# Nanobody design against a Bacteroidales DNA alkylation repair enzyme

Target, a DNA alkylation repair enzyme from Bacteroidales: MDIPATIRKIKTELRLAMNGVASAYMRENGMNYKLNFGVELPRLRAIAAEFPADHDLAQALWKEDIRECKLLAAMLQPTGTFYPEIADIWVESMPNAEIAQHTVQNLFCRLPYASQKAYEWIASEDEMFQQCGYLILARLFMQGLRPNERSADEFLDQARTALHASLPVRRAAVSALQKYQTLDETAREAGEKILRETGI

Starting nanobody, numbered sequentially along the chain: QVQLVESGGGLVQAGGSLRLSCAASRSIIRPLDMGWYRQAPGKQRELVADIFVSGIALYADSVKGRFTIARDNAKNTAYLQMNSLKPEDTAVYYCNADEDDPDGINLWGQGTQVTVSS

Structure prediction before any mutation:
Amino acid sequence: MDIPATIRKIKTELRLAMNGVASAYMRENGMNYKLNFGVELPRLRAIAAEFPADHDLAQALWKEDIRECKLLAAMLQPTGTFYPEIADIWVESMPNAEIAQHTVQNLFCRLPYASQKAYEWIASEDEMFQQCGYLILARLFMQGLRPNERSADEFLDQARTALHASLPVRRAAVSALQKYQTLDETAREAGEKILRETGI
Amino acid sequence: QVQLVESGGGLVQAGGSLRLSCAASRSIIRPLDMGWYRQAPGKQRELVADIFVSGIALYADSVKGRFTIARDNAKNTAYLQMNSLKPEDTAVYYCNADEDDPDGINLWGQGTQVTVSS
Repeated sequence: MDIPATIRKIKTELRLAMNGVASAYMRENGMNYKLNFGVELPRLRAIAAEFPADHDLAQALWKEDIRECKLLAAMLQPTGTFYPEIADIWVESMPNAEIAQHTVQNLFCRLPYASQKAYEWIASEDEMFQQCGYLILARLFMQGLRPNERSADEFLDQARTALHASLPVRRAAVSALQKYQTLDETAREAGEKILRETGI
Repeated sequence: QVQLVESGGGLVQAGGSLRLSCAASRSIIRPLDMGWYRQAPGKQRELVADIFVSGIALYADSVKGRFTIARDNAKNTAYLQMNSLKPEDTAVYYCNADEDDPDGINLWGQGTQVTVSS
């Protein structure tokens, strides 16, 4: 695959789909993108379907300082070649909550090591890592994936602290706690206790 | 295509009140966690208030006690009652709705301007 040529073709598709008013609105009103074509997610999924899931393509798209390229990168990245150290690098360069939510939904939660990384990340000092970690756990719990006793204790301890952090981390932690509570009655009681202790 | 539509913004004197509402442009069959973000010129977008399907509500410290978020689960509509408005509340307010499902919906509205004059 000729990666530079493929990216040029993708950018042409983005220009053809461009909503200039939405793009200017997003940039001026703080979605924190250096360049933004304003293409909505349903159209981006259609564009992604025209291209193969390919590691080199996805990595090159992620390096672009363009909202739509990062969204497409998460859609086109194969899980089998997305090693744990690459996940760390993507979160270090994560521009905002929209990209984080999308990347977790379309890539991170499907990784064979997703659970391990999520526990590592919620223990991080960095708020973006914490947000991504709780977002992953929320999705894994929603799928019914039950942690063993040790992992459950670690999650509950970290979540207790996260409920006093900045609002974005608190929101992610509450979301994860509520999904955890759906797993069984013991989980429901443990999560309820933590939320009650915090005054939620 | 489903979009969130905000309404209720406008110009108001300091100390006044506004109520924002956010509704989906088409029916969505599942309840969504819904939240309000705002962005002032030259500043980063910030989460202001969030309400979960469960009814749990979270607020930024800067608005706690003045703003109240509420939801109507049957209509997938969120409301933000803003009381005791200050000039520093001037911003574009965006609604976000999220379904924590692997195939779930994450939606953003186009924003509604709130301007608080001194």

All structures and outcomes below were predicted by computation, and none was measured in the lab.

## Candidate 1

The binder mutations D50->Q/L58->F changed two CDR2 residues. D50 had formed a salt bridge with target R171, and L58 had packed against target L167, R171 and V174. Predicted binding was much weaker, and no reliable pose emerged. Lost charge pairing or crowding by the ring could have been responsible.

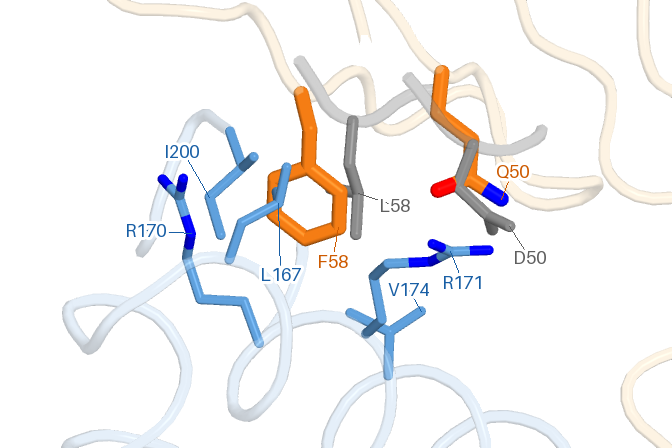
D50->Q/L58->F near target L167, R171 and V174, with old side chains gray, new ones orange and target residues blue. The close-ups each come from a single predicted structure, whose polar contacts are dashed; the text goes by what most predictions agree on, which may be fewer bonds.

## Candidate 2

L58->N/G104->I altered the same leucine and a CDR3 glycine whose backbone hydrogen-bonded to target Q105. The pair was predicted to destabilize the complex severely, leaving its arrangement uncertain. Asparagine may suit the leucine's greasy surroundings poorly, while isoleucine may restrict the loop.

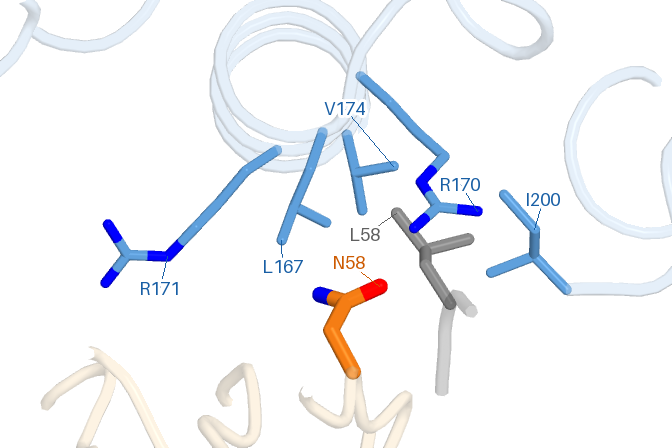
L58->N beside target L167, R171 and V174.

## Candidate 3

Y59->F/N96->L replaced marginal contacts: binder Y59 grazed target L167 and R170, and binder N96 grazed target Q101. Predicted binding was essentially unchanged, so the starting design stayed. The F59 backbone and binder D61 engaged target R170, while L96 remained peripheral and binder Q3 lost its hydrogen bond to target E40. Gains and losses may have canceled.

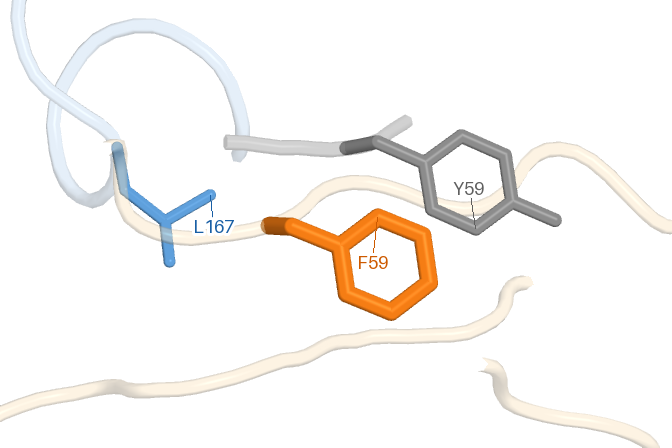
Y59->F next to target L167.

## Candidate 4

L58->M/E99->W changed the leucine lying on target L167, R171 and V174, along with a CDR3 glutamate that had no stable partner. The result was computed to be highly unfavorable. M58 kept those contacts and added target R170, W99 only brushed target R139, and binder Q3 let go of target E40. These contacts did not explain so large a loss.

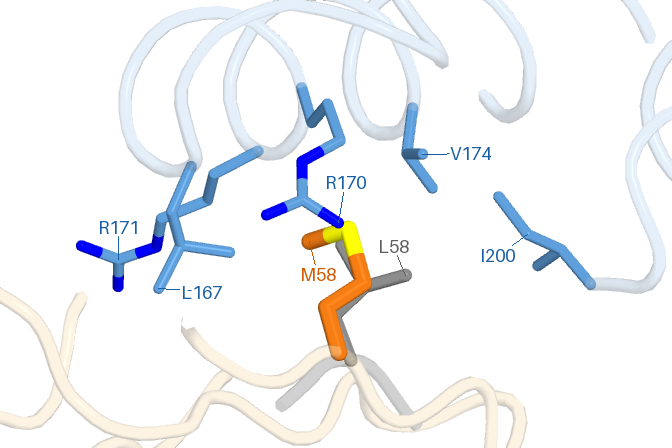
L58->M among target L167, R170, R171 and V174.

## Candidate 5

In Y59->S/P102->V, the binder gave up the tyrosine grazing target L167 and R170 and a CDR3 proline resting on target M142 and Q143. Predicted binding was stronger, and this became the best design so far.

The S59 backbone hydrogen-bonded to target R170, which also formed a salt bridge with binder D61, and binder Y37 hydrogen-bonded to target R171. V102 only skimmed target R139. Similar R170 contacts had brought no net gain in candidate 3, so removing the proline may have helped CDR3 settle, though neither mutation was tried alone.

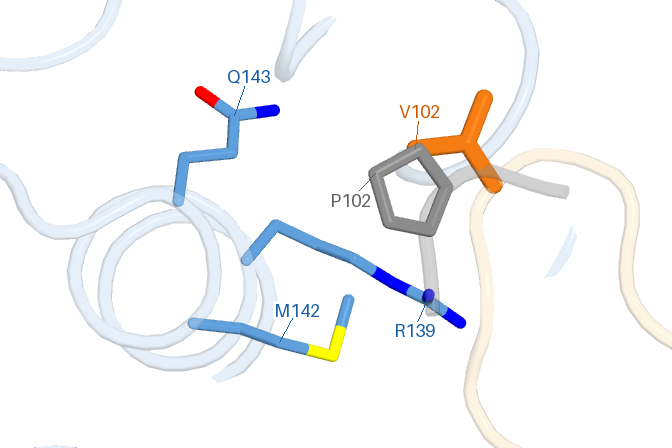
P102->V near target R139, M142 and Q143.

## Candidate 6

D100->F removed a CDR3 aspartate that formed salt bridges with target R139 and K179. This single mutation was predicted to stabilize the complex and was carried forward.

F100 packed against target L135, A138, R139, M142 and K179, and its backbone hydrogen-bonded to R139. Arginine and lysine have long hydrocarbon stems, so a site flanked by positive charges can still be largely nonpolar. Burying a ring there probably outweighed the salt bridges.

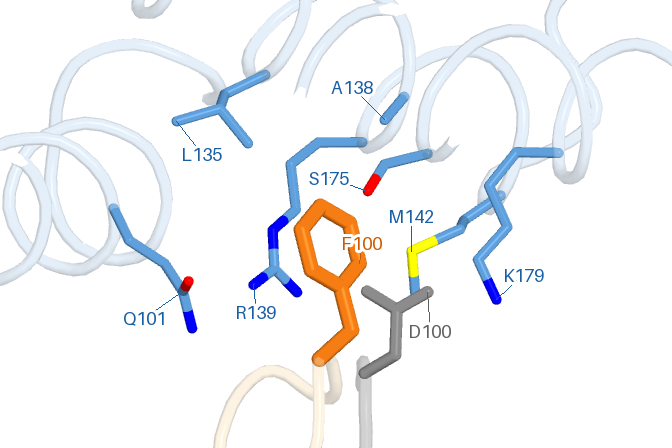
D100->F among target L135, A138, R139, M142 and K179.

## Candidate 7

F100->N/D103->K replaced that ring and a binder aspartate lightly touching target R45 and Q105. Relative to the best design so far, predicted binding was weaker. N100 scarcely reached target M142 and K179, K103 found no lasting partner, and the pose shifted, bringing binder R45 near the like-charged target R67. Loss of the ring's packing was a likely contributor.

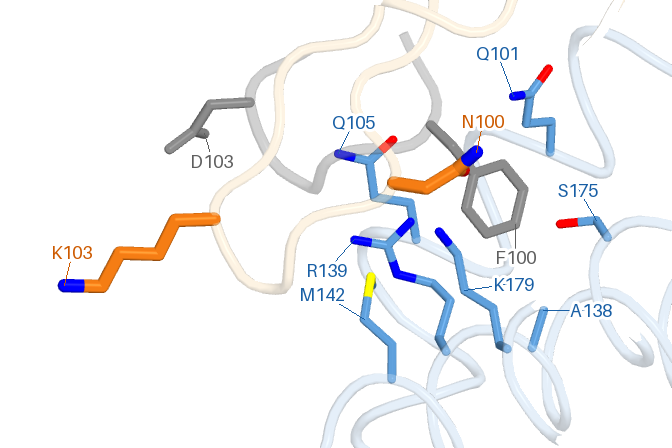
F100->N/D103->K near target Q105, R139, M142 and K179.

## Candidate 8

I56->S/F100->D changed the CDR2 isoleucine lying against target V174, Q178 and I200, and the ring in the target's L135/M142 pocket. The combination was computed to be strongly unfavorable. S56 hydrogen-bonded to target Q178, and D100 regained its salt bridges with target R139 and K179. These polar bonds apparently could not make up for the nonpolar packing lost at both sites.

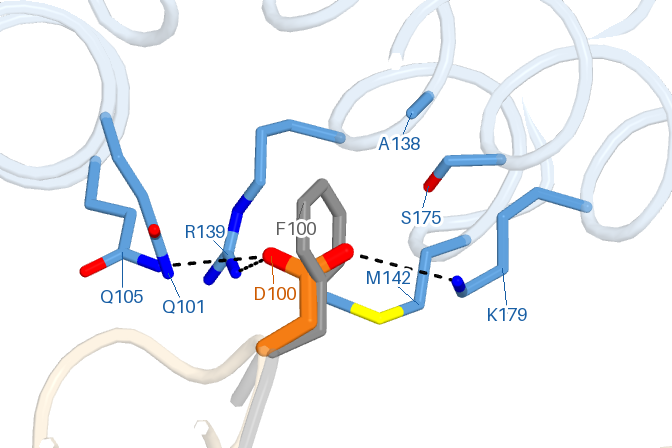
F100->D near target Q105, R139 and K179.

## Candidate 9

I56->Q/V102->L altered the same isoleucine and the binder valine, whose backbone by then hydrogen-bonded to target Q105. Predicted binding became far weaker. Q56 hydrogen-bonded to target Q178 and still touched I200 but left V174, while L102 made no consistent contact. Both sites may prefer a compact, beta-branched side chain.

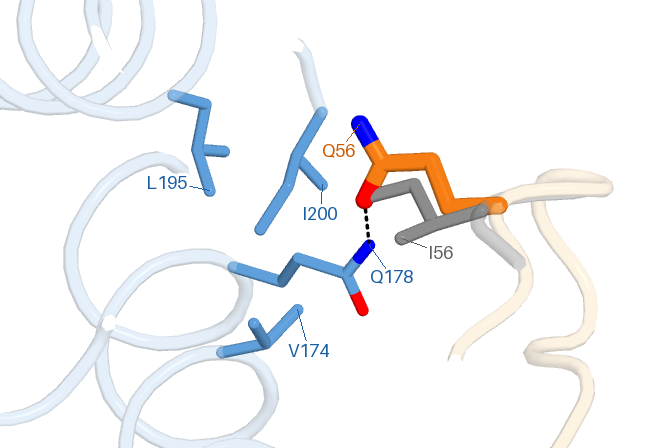
I56->Q beside target V174, Q178, L195 and I200.

## Candidate 10

L58->N/E99->Y replaced the binder leucine, now covering target L167, R170, R171, V174 and I200, and the unpartnered glutamate. The mutations were predicted to destabilize the complex greatly, and no dependable pose was found. The resemblance to candidate 2 suggested that asparagine fits this patch badly, although an aromatic residue at binder position 99 had also accompanied a large loss in candidate 4.

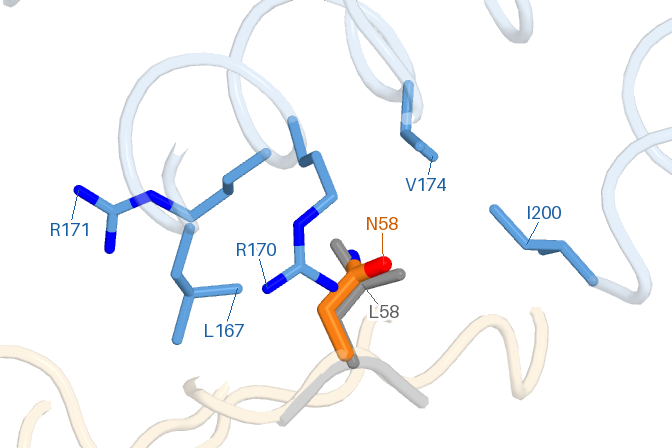
L58->N overlaid on the earlier design's pose, near target L167, R171 and V174.

## Candidate 11

D50->Y/D98->K replaced two binder aspartates, the first paired with target R171 and the second hydrogen-bonded to target Q101. The change was computed to be favorable, making this the best design so far.

Y50 packed against R171, and K98 kept a hydrogen bond to Q101. Binder I56 reached target L195, and framework residues Q44 and R45 settled against target N32 and N29, respectively. An aromatic ring can lie along an arginine, which may have compensated for the salt bridge, but the gain could not be assigned to either mutation.

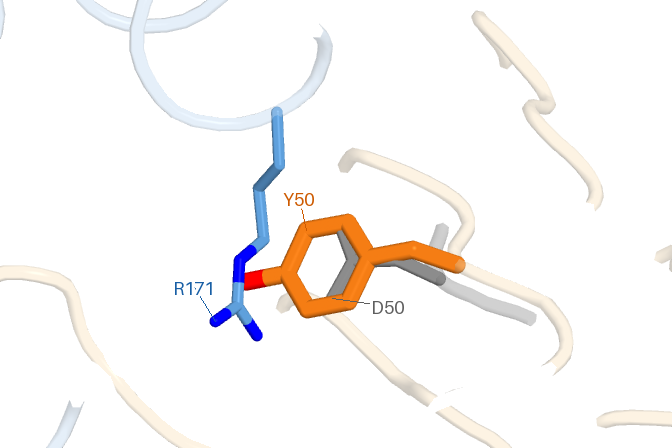
D50->Y against target R171.

## Candidate 12

F52->L/S54->A targeted the CDR2 ring lying on target R171, V174 and S175, and the serine hydrogen-bonded to target Q178. A large drop in predicted binding followed. L52 touched V174 and Q178 but neither R171 nor S175, A54 could not form the hydrogen bond, and binder L47 also left R171. Thinner cover over that arginine and the missing hydroxyl probably both mattered.

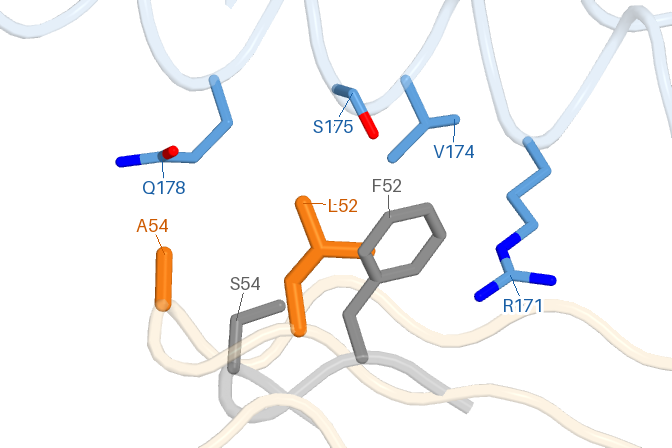
F52->L/S54->A along target R171, V174, S175 and Q178.

## Candidate 13

Y50->D/I56->Y changed the binder tyrosine on target R171 and the isoleucine against target V174, Q178, L195 and I200. The pair was predicted to destabilize the complex. D50 restored its salt bridge, while Y56 kept V174 and L195, hydrogen-bonded to target T198 and lost Q178 and I200. The larger ring may have fitted less snugly, or the reversion may have undone an earlier gain.

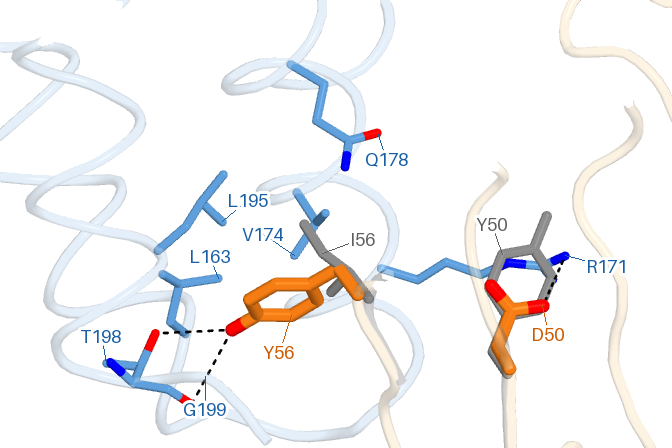
Y50->D/I56->Y near target R171, V174, L195 and T198.

## Candidate 14

Y50->F/F100->I removed the hydroxyl from the binder ring on target R171 and replaced the ring in the target's L135/M142 pocket. Predicted binding was weaker. F50 still packed on R171, but I100 left the pocket for target Q101 and R171, and neighboring CDR3 contacts rearranged. Hydrophobicity alone seemed insufficient at position 100, though the hydroxyl may also have counted.

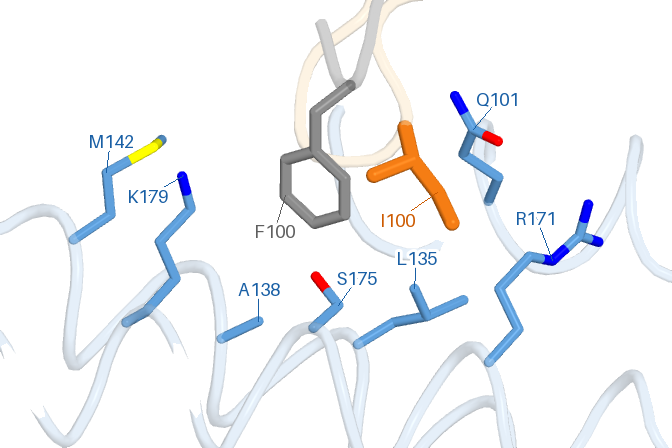
F100->I near target Q101, L135, M142 and R171.

## Candidate 15

F100->W/V102->S changed the pocket-filling ring and the binder valine, which now packed on target Q101, H102 and Q105. This candidate was computed to be unfavorable. W100 touched target L135 and S175 and kept the backbone bond to R139, but lost A138, M142 and K179. S102 made only a backbone hydrogen bond to target R45. Tryptophan may have been too bulky, and serine too small and polar.

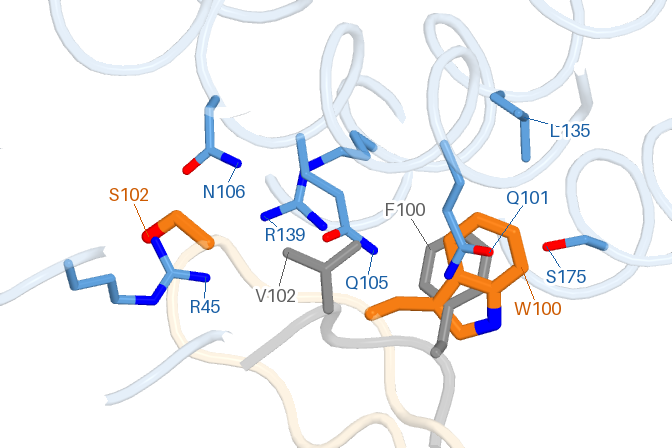
F100->W/V102->S near target R45, Q105, L135, R139 and S175.

## Candidate 16

S54->H/K98->N replaced the binder residues hydrogen-bonded to target Q178 and Q101, respectively. The substitutions were predicted to destabilize the complex. Each new residue made only glancing contact with its glutamine, and binder D101 lost its bond to target Q105. Polar side chains probably need the right length and geometry to hold these partners.

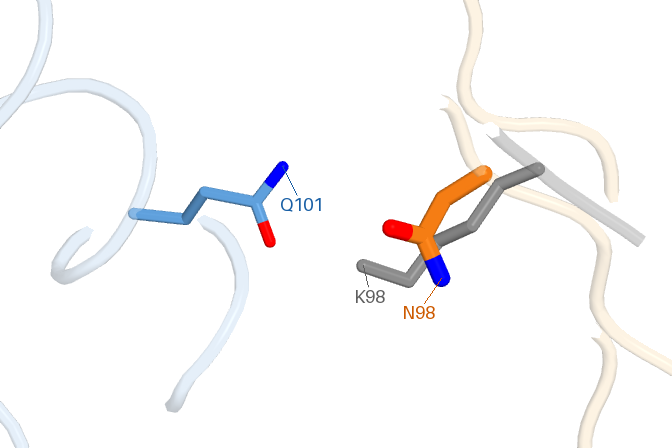
K98->N beside target Q101.

## What this target wants from a binder

Candidate 11 was the best overall, carrying D50->Y/Y59->S/D98->K/D100->F/P102->V. It had a confidently modelled interface and much stronger predicted binding than the starting nanobody.

Final sequence: QVQLVESGGGLVQAGGSLRLSCAASRSIIRPLDMGWYRQAPGKQRELVAYIFVSGIALSADSVKGRFTIARDNAKNTAYLQMNSLKPEDTAVYYCNAKEFDVDGINLWGQGTQVTVSS

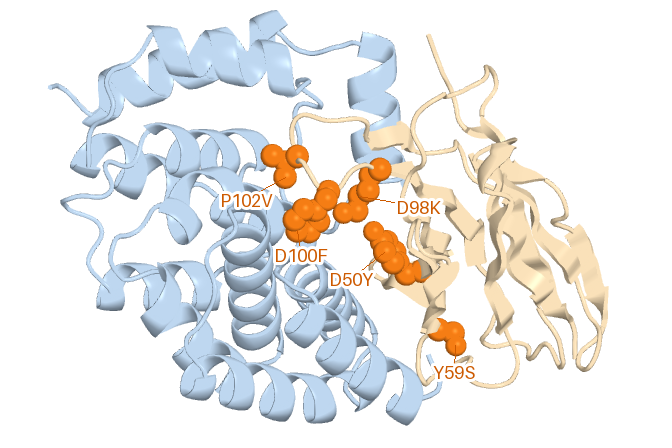
The final complex, with the target pale blue, the binder pale orange and side chains that differ from the start as orange spheres.

The predictions favored nonpolar cover over the target helix bearing L167, R171 and V174, supplied by binder L47, aromatic Y50 and F52, and aliphatic I56 and L58. In CDR3, they favored phenylalanine at position 100, in the pocket lined by target L135, A138, R139, M142 and K179, and valine at 102 against target Q101, H102 and Q105. Only the benefit of F100 was shown by a single mutation.

Polar contacts in the favored design joined binder S54 to target Q178, binder K98 to target Q101, and binder D61 and the S59 backbone to target R170.

The predictions argued against trading nonpolar packing for hydrogen bonds or salt bridges, even near the target's basic residues. Every candidate that replaced F52, S54, I56, L58 or F100 had weaker predicted binding, including those with similar hydrophobic substitutes, though each carried a second mutation that may share the responsibility.